The target was a bacterial peptidyl-prolyl cis-trans isomerase, an enzyme that speeds rotation about the peptide bond preceding proline. The binder was a nanobody, numbered here sequentially along its chain.

Target sequence: MKYTVLKEGIGTDIKAGDQASVHYIGWLKDNGNLFDSSRQRGNPFVFPVGAGRVIRGWDIGVDMMKVGGHWIFILPPELAYGQRGAGGDIPPGATLVFDVEVLGIQ

Starting nanobody: QVKLEESGGGLVQAGGSLRLSCAASGSFSLISHMGWFRQAPGKEREFVADIKISDSSTYYADSVKGRFTIYRDNYKNTVYLQMNSLKPEDTAVYYCNAIHHSKVGQYWGQGTQVTVSS

The target's site combined strand residues (Tyr24, Phe35, Asp36, Phe45), helix residues (Arg41, Arg56, Trp58, Tyr81) and two loop stretches, Gly52 to Ile55 and Gln83 to Gly87. The nanobody's third binding loop, CDR3, lay against the aromatic residues, while CDR1, CDR2 and the framework met the loop around target Arg84.

All structures and outcomes here were computer predictions, not laboratory measurements. Each variant was built from and compared with the template, the best design up to that point. Replacements always refer to the binder.

## Variant 1

The predicted consequence of p.Asn97Tyr + p.His101Ser was weaker binding. In CDR3, Asn97 had hydrogen-bonded to target Arg84, while His101 only grazed target Asp36 and Arg41. A bulky ring may have fitted poorly where the small amide sat, but the variant could not be placed reliably, so its contacts were unknown.

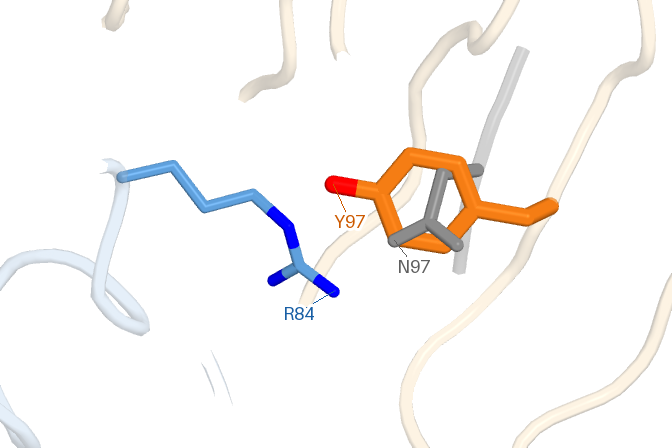
The p.Asn97Tyr replacement beside target Arg84, with the old side chain gray, the new one orange and target residues blue. Only one of the repeated predictions is pictured each time, with dashes for its possible hydrogen bonds; only those that persist from model to model count as bonds in the text.

## Variant 2

Owing to p.Asp50Phe + p.Lys52Thr + p.Tyr59Lys + p.Ser102Asp, the modelled complex weakened greatly. Asp50 and Lys52 in CDR2 had formed salt bridges with target Arg84 and Asp89, respectively, which neutral side chains cannot do. Asp102 also brought charge to a position touching target Tyr24 and Phe45. No dependable pose emerged.

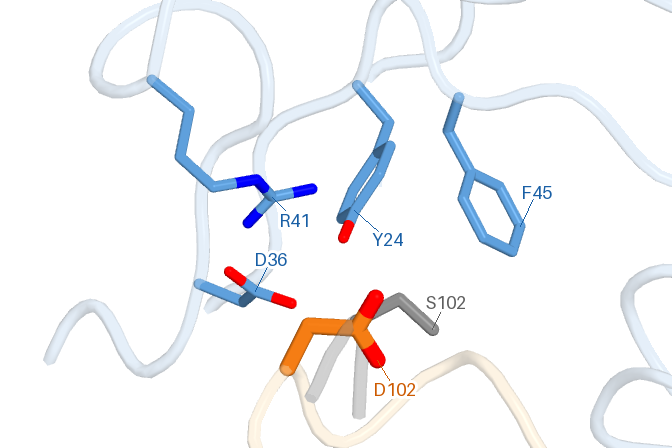
The p.Ser102Asp replacement with target Tyr24, Asp36, Arg41 and Phe45.

## Variant 3

With p.His33Arg + p.Tyr59Ser + p.Ser102Arg + p.Val104Leu, binding was likely to be much poorer. His33 in CDR1 had hydrogen-bonded to target Gly87 and Asp89, and Val104 had nestled among target Phe45, Ile55, Trp58 and Phe98. Larger side chains may have crowded these spots, though the binder's position was uncertain.

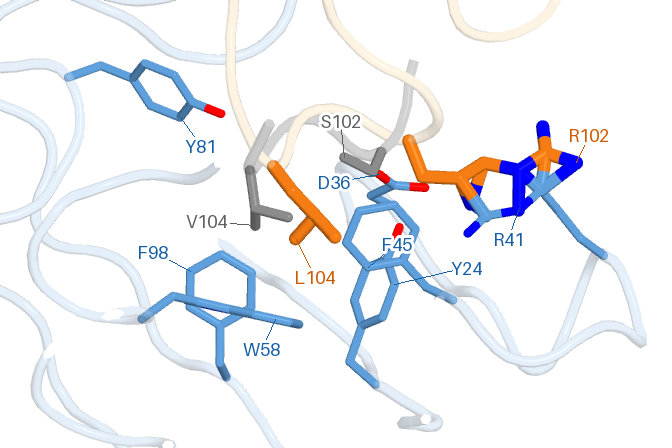
The p.Val104Leu and p.Ser102Arg replacements near target Tyr24, Arg41, Phe45 and Trp58.

## Variant 4

The computed consequence of p.Met34Arg + p.Asp50Val + p.Tyr59Arg + p.Val104Tyr was sharply weakened binding. No convincing complex formed. The binder traded its acidic partner for target Arg84 for added positive charge, and tyrosine may have overfilled the hydrophobic pocket that had held Val104.

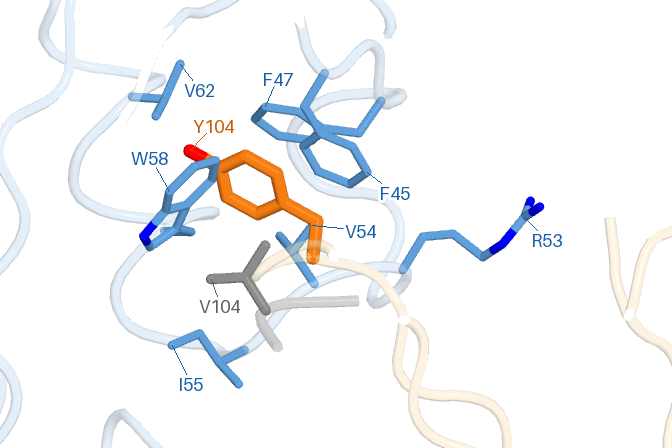
The p.Val104Tyr replacement, laid onto the template's pose, with target Phe45, Ile55 and Trp58.

## Variant 5

Owing to p.Tyr59Phe + p.Tyr107Ser, the predicted complex weakened. Tyr59 had rested on target Gly87 and hydrogen-bonded to the Gly88 backbone, while Tyr107 in CDR3 lay against target Arg53. Losing the hydroxyl of one or the ring of the other could have mattered, but the pose was too uncertain to tell.

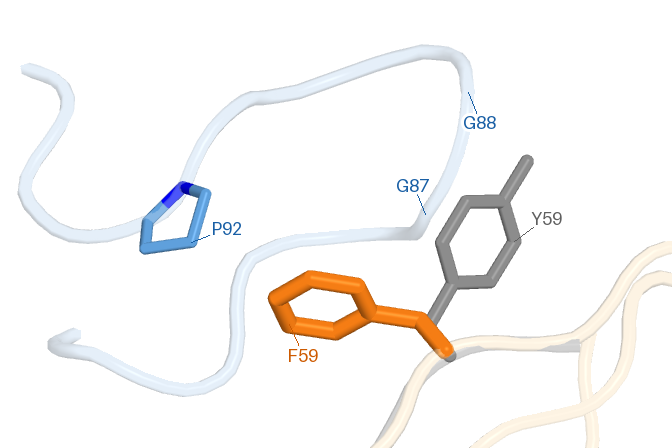
The p.Tyr59Phe replacement, laid onto the template's pose, with target Gly87, Gly88 and Pro92.

## Variant 6

With p.Tyr59Gly + p.Asn97Thr + p.Ser102Leu + p.Tyr107Gly, far poorer binding was expected. The glycines removed the rings lying on target Gly87 and Arg53, and threonine may have been too short to reach target Arg84 as Asn97 had. The binder found no reliable placement.

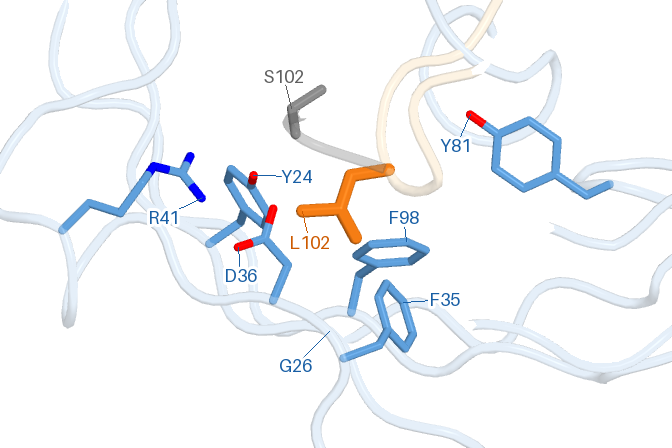
The p.Ser102Leu replacement, laid onto the template's pose, with target Tyr24, Phe35, Asp36 and Tyr81.

## Variant 7

The predicted consequence of p.Asp50Ile + p.Tyr107Arg was a large loss of binding strength. Isoleucine could not replace the salt bridge to target Arg84, and Arg107 put a positive charge where a ring had met target Arg53. Both were plausible causes, with no trustworthy pose to separate them.

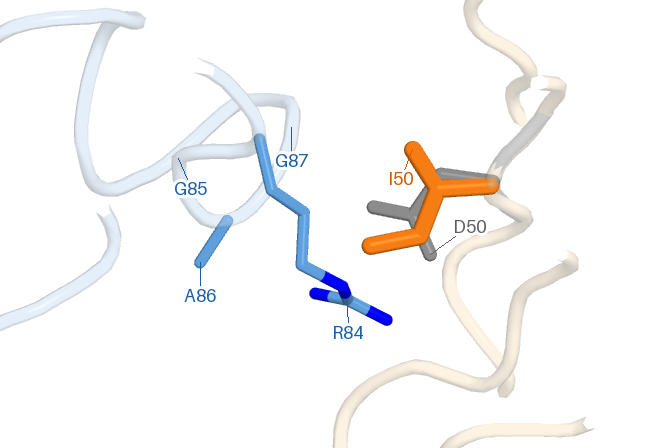
The p.Asp50Ile replacement, laid onto the template's pose, with target Arg84 to Gly87.

## Variant 8

Owing to p.Tyr59Asn + p.His100Gly + p.Tyr107Phe, the modelled complex became much weaker. Phe107 kept a ring for target Arg53, but the rings of Tyr59 and His100, which had touched target Gly87 and Phe45, were gone. Glycine may also have loosened CDR3. The new contacts could not be established.

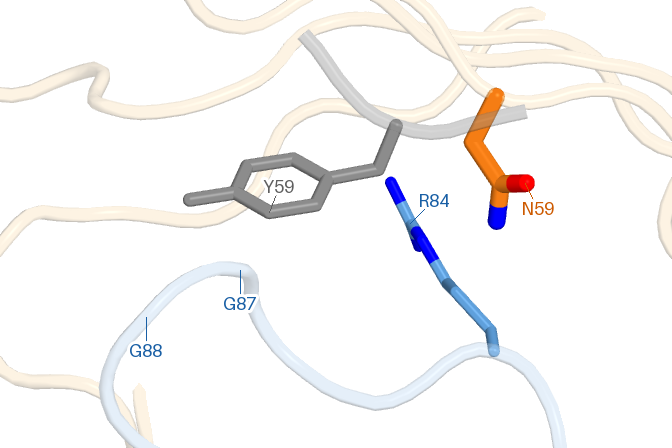
The p.Tyr59Asn replacement with target Arg84, Gly87 and Gly88.

## Variant 9

With p.Ile99Pro + p.Ser102Ala, binding was likely to be poorer. Ile99 in CDR3 had packed against target Tyr81, Arg84 and Ala86. Proline offers less reach and restricts the backbone, which may have disturbed that fit. Ser102 had bonded to target Tyr24 through its backbone, which alanine could in principle preserve, but the pose remained unresolved.

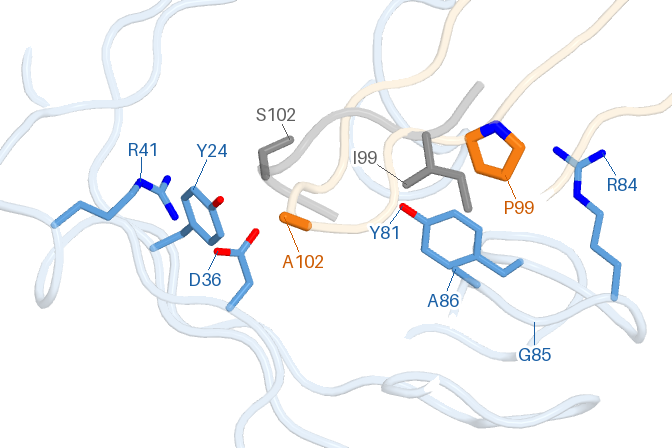
The p.Ile99Pro and p.Ser102Ala replacements with target Tyr24, Tyr81, Arg84 and Ala86.

## Variant 10

The predicted consequence of p.Met34Phe + p.Val104Pro was greatly strengthened binding, and this variant became the template. Phe34, like methionine, only brushed target Arg84. Pro104 kept valine's backbone hydrogen bond to target Ile55 and its packing with Phe45, Ile55 and Trp58, exchanging Phe98 for Tyr24 and Val54.

A compact, rigid ring plausibly suited this aromatic pocket, though neither replacement was tested alone. Elsewhere, binder Tyr59 shifted toward target Pro92, Ser102 switched its hydrogen bond from target Tyr24 to Arg41, and the Lys103 backbone took up Tyr24.

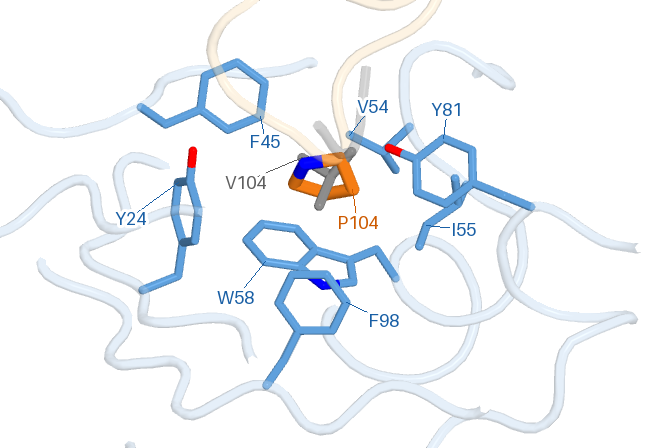
The p.Val104Pro replacement among target Tyr24, Phe45, Val54, Ile55 and Trp58.

## Variant 11

Owing to p.Phe34Trp + p.Tyr59Phe, the computed complex weakened. Trp34 made no lasting target contact, Phe59 lay on target Gly87 instead of Pro92, and the Lys103 backbone lost its bond to target Tyr24. A small shift of the whole binder may have been responsible.

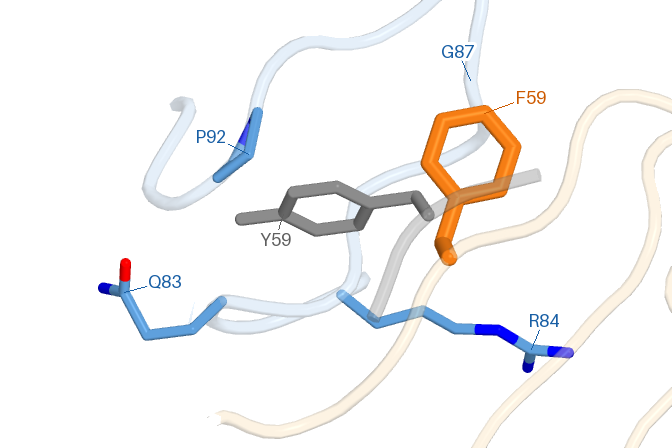
The p.Tyr59Phe replacement with target Gln83, Arg84, Gly87 and Pro92.

## Variant 12

With p.Asp50Ser + p.Gln106Asp, much poorer binding was expected, and no credible pose appeared. Gln106 in CDR3 had hydrogen-bonded to the backbones of target Arg53 and Val54, and the shorter aspartate may have fitted less well. Serine, although polar, lacked the charge to pair with target Arg84.

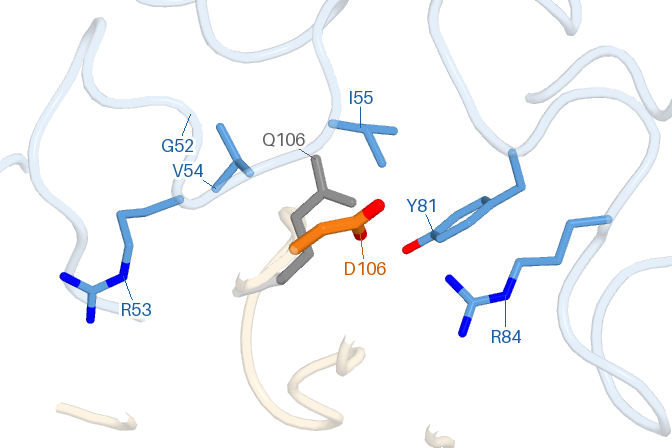
The p.Gln106Asp replacement, laid onto the template's pose, with target Gly52 to Ile55.

## Variant 13

The modelled consequence of p.Phe34Gly + p.Tyr59Gln + p.Gly105Tyr + p.Tyr107Thr was weakened binding. Unlike glycine, Tyr105 packed against target Phe45 and Arg53 and hydrogen-bonded to the latter. However, Thr107 lost hold of Arg53, Gln59 merely skimmed the target, and binder Lys52 lost its salt bridge to Asp89. The losses apparently outweighed the gain.

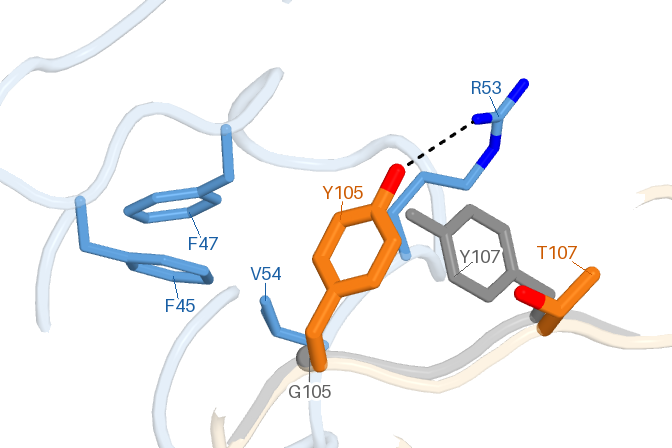
The p.Gly105Tyr and p.Tyr107Thr replacements with target Phe45, Arg53 and Val54.

## Variant 14

Owing to p.Ser102Thr + p.Gly105Ser + p.Tyr107Trp, the predicted complex strengthened, making this the template. Trp107 kept the contact with target Arg53, and its broader ring may have suited arginine's flat, charged end. Ser105 hardly touched the target, while Thr102 gave up serine's contacts with target Arg41 and Phe45.

Binder Ser32 took over from His33 in bonding to the target Gly87 backbone, and Tyr59 moved to target Gln83. The Lys52 salt bridge vanished and Lys103 approached the like-charged target Arg41, so the contacts did not clearly explain the gain.

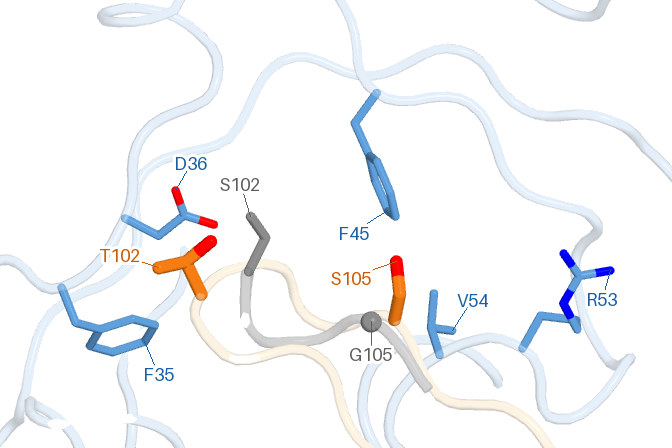
The p.Ser102Thr and p.Gly105Ser replacements, with the old binder laid onto the new pose, near target Phe35, Asp36, Phe45 and Arg53.

## Variant 15

With p.Lys103Arg + p.Ser105Gln, binding was likely to be comparable, and the template stayed. Arg103 remained close to target Arg41 and kept lysine's backbone bond to Tyr81, but not that to Asp36. Gln105 gained packing on target Phe45. These small changes may have offset each other.

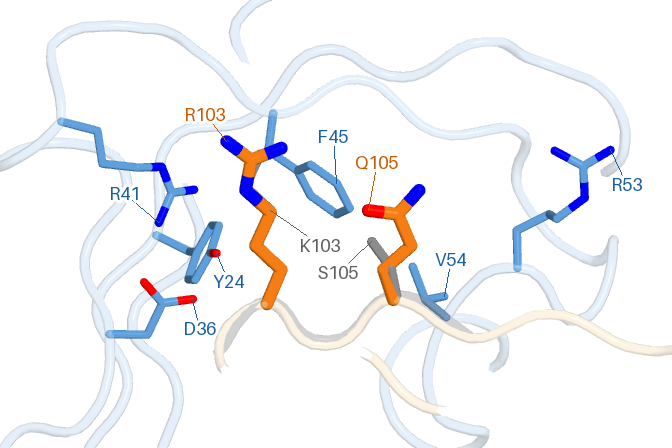
The p.Lys103Arg and p.Ser105Gln replacements with target Asp36, Arg41 and Phe45.

## Variant 16

The predicted consequence of p.Ser32Gly + p.Asn97Thr + p.His101Thr + p.Trp107Arg was far weaker binding. Ser32 and Asn97 had hydrogen-bonded to target Gly87 and Arg84, and Trp107 had covered target Arg53. Altering these together, with possible repulsion between the arginines, may explain why no pose was dependable.

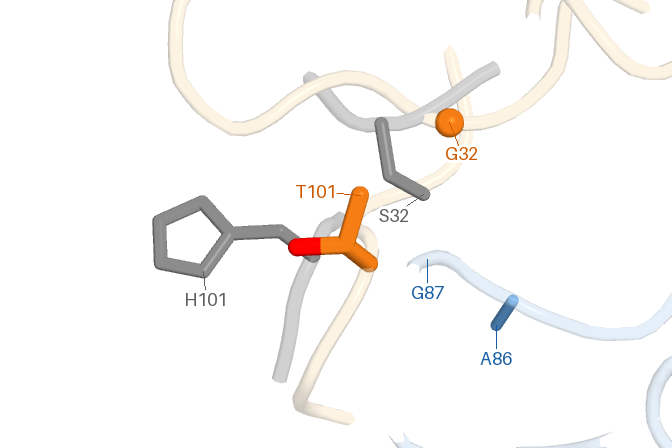
The p.His101Thr and p.Ser32Gly replacements beside target Ala86 and Gly87.

## Variant 17

Owing to p.Tyr59His + p.Pro104Val + p.Ser105Phe, the modelled complex weakened markedly and could not be positioned reliably. Tyr59 had packed on target Gln83, and Pro104 had filled the aromatic pocket. Valine had fitted there in the starting design, so lost rigidity probably combined with the other replacements.

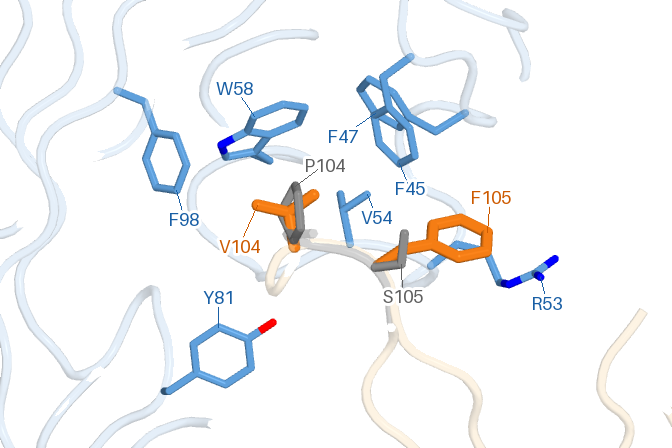
The p.Pro104Val and p.Ser105Phe replacements with target Phe45, Arg53, Val54 and Trp58.

## Variant 18

With p.Phe28Ile + p.Ser56Gly + p.His101Glu + p.Lys103Arg, better binding was expected, and the variant became the template. Binder positions 28 and 56 made no persistent target contact, and Glu101, like histidine, only grazed target Ala86 and Gly87. Arg103 kept its contacts with target Arg41 and Tyr81 but lost Asp36 and Phase45-side packing. Binder Gln1 gained a hydrogen bond to target Arg53, but the contacts otherwise left the improvement unexplained.

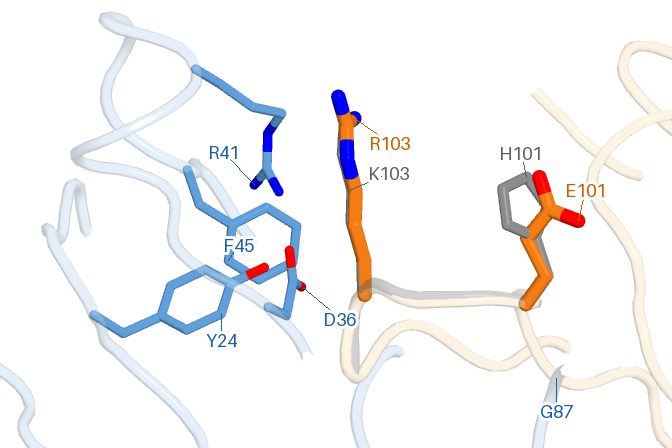
The p.Lys103Arg and p.His101Glu replacements with target Asp36, Arg41, Phe45 and Gly87.

## What the predictions favored

Variant 18 was the best design, carrying the replacements of variants 10, 14 and 18. Its interface was modelled confidently, with predicted binding far better than at the start.

Final nanobody: QVKLEESGGGLVQAGGSLRLSCAASGSISLISHFGWFRQAPGKEREFVADIKISDGSTYYADSVKGRFTIYRDNYKNTVYLQMNSLKPEDTAVYYCNAIHETRPSQWWGQGTQVTVSS

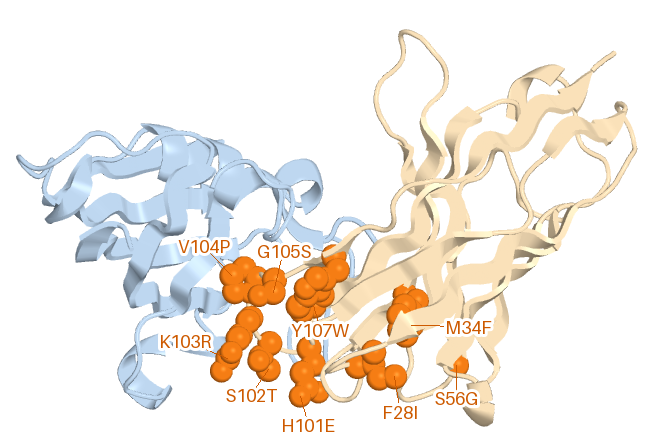
The final complex, with the target pale blue, the binder pale orange and side chains differing from the start as orange spheres.

Because replacements always came in groups, the preferences were inferences. The predictions favored a compact proline at binder position 104, in the pocket of target Tyr24, Phe45, Ile55 and Trp58, with a backbone bond to Ile55. Around target Arg84, they favored acidic Asp50, the Asn97 amide and hydrophobic packing from binder Phe37, Phe47 and Ile99. Along target Gly52 to Val54, they favored Gln106 and Trp108 for hydrogen bonds to the backbone, and a broad ring at 107 against Arg53. Binder Tyr59 and Ser32 supported the loop spanning target Gln83 to Gly87.

The changes to avoid were those that recurred in variants predicted to bind less well: removing the charge at 50, replacing Asn97 or Tyr59, enlarging 104, going beyond threonine's size at 102, and putting a small or positive side chain at 107.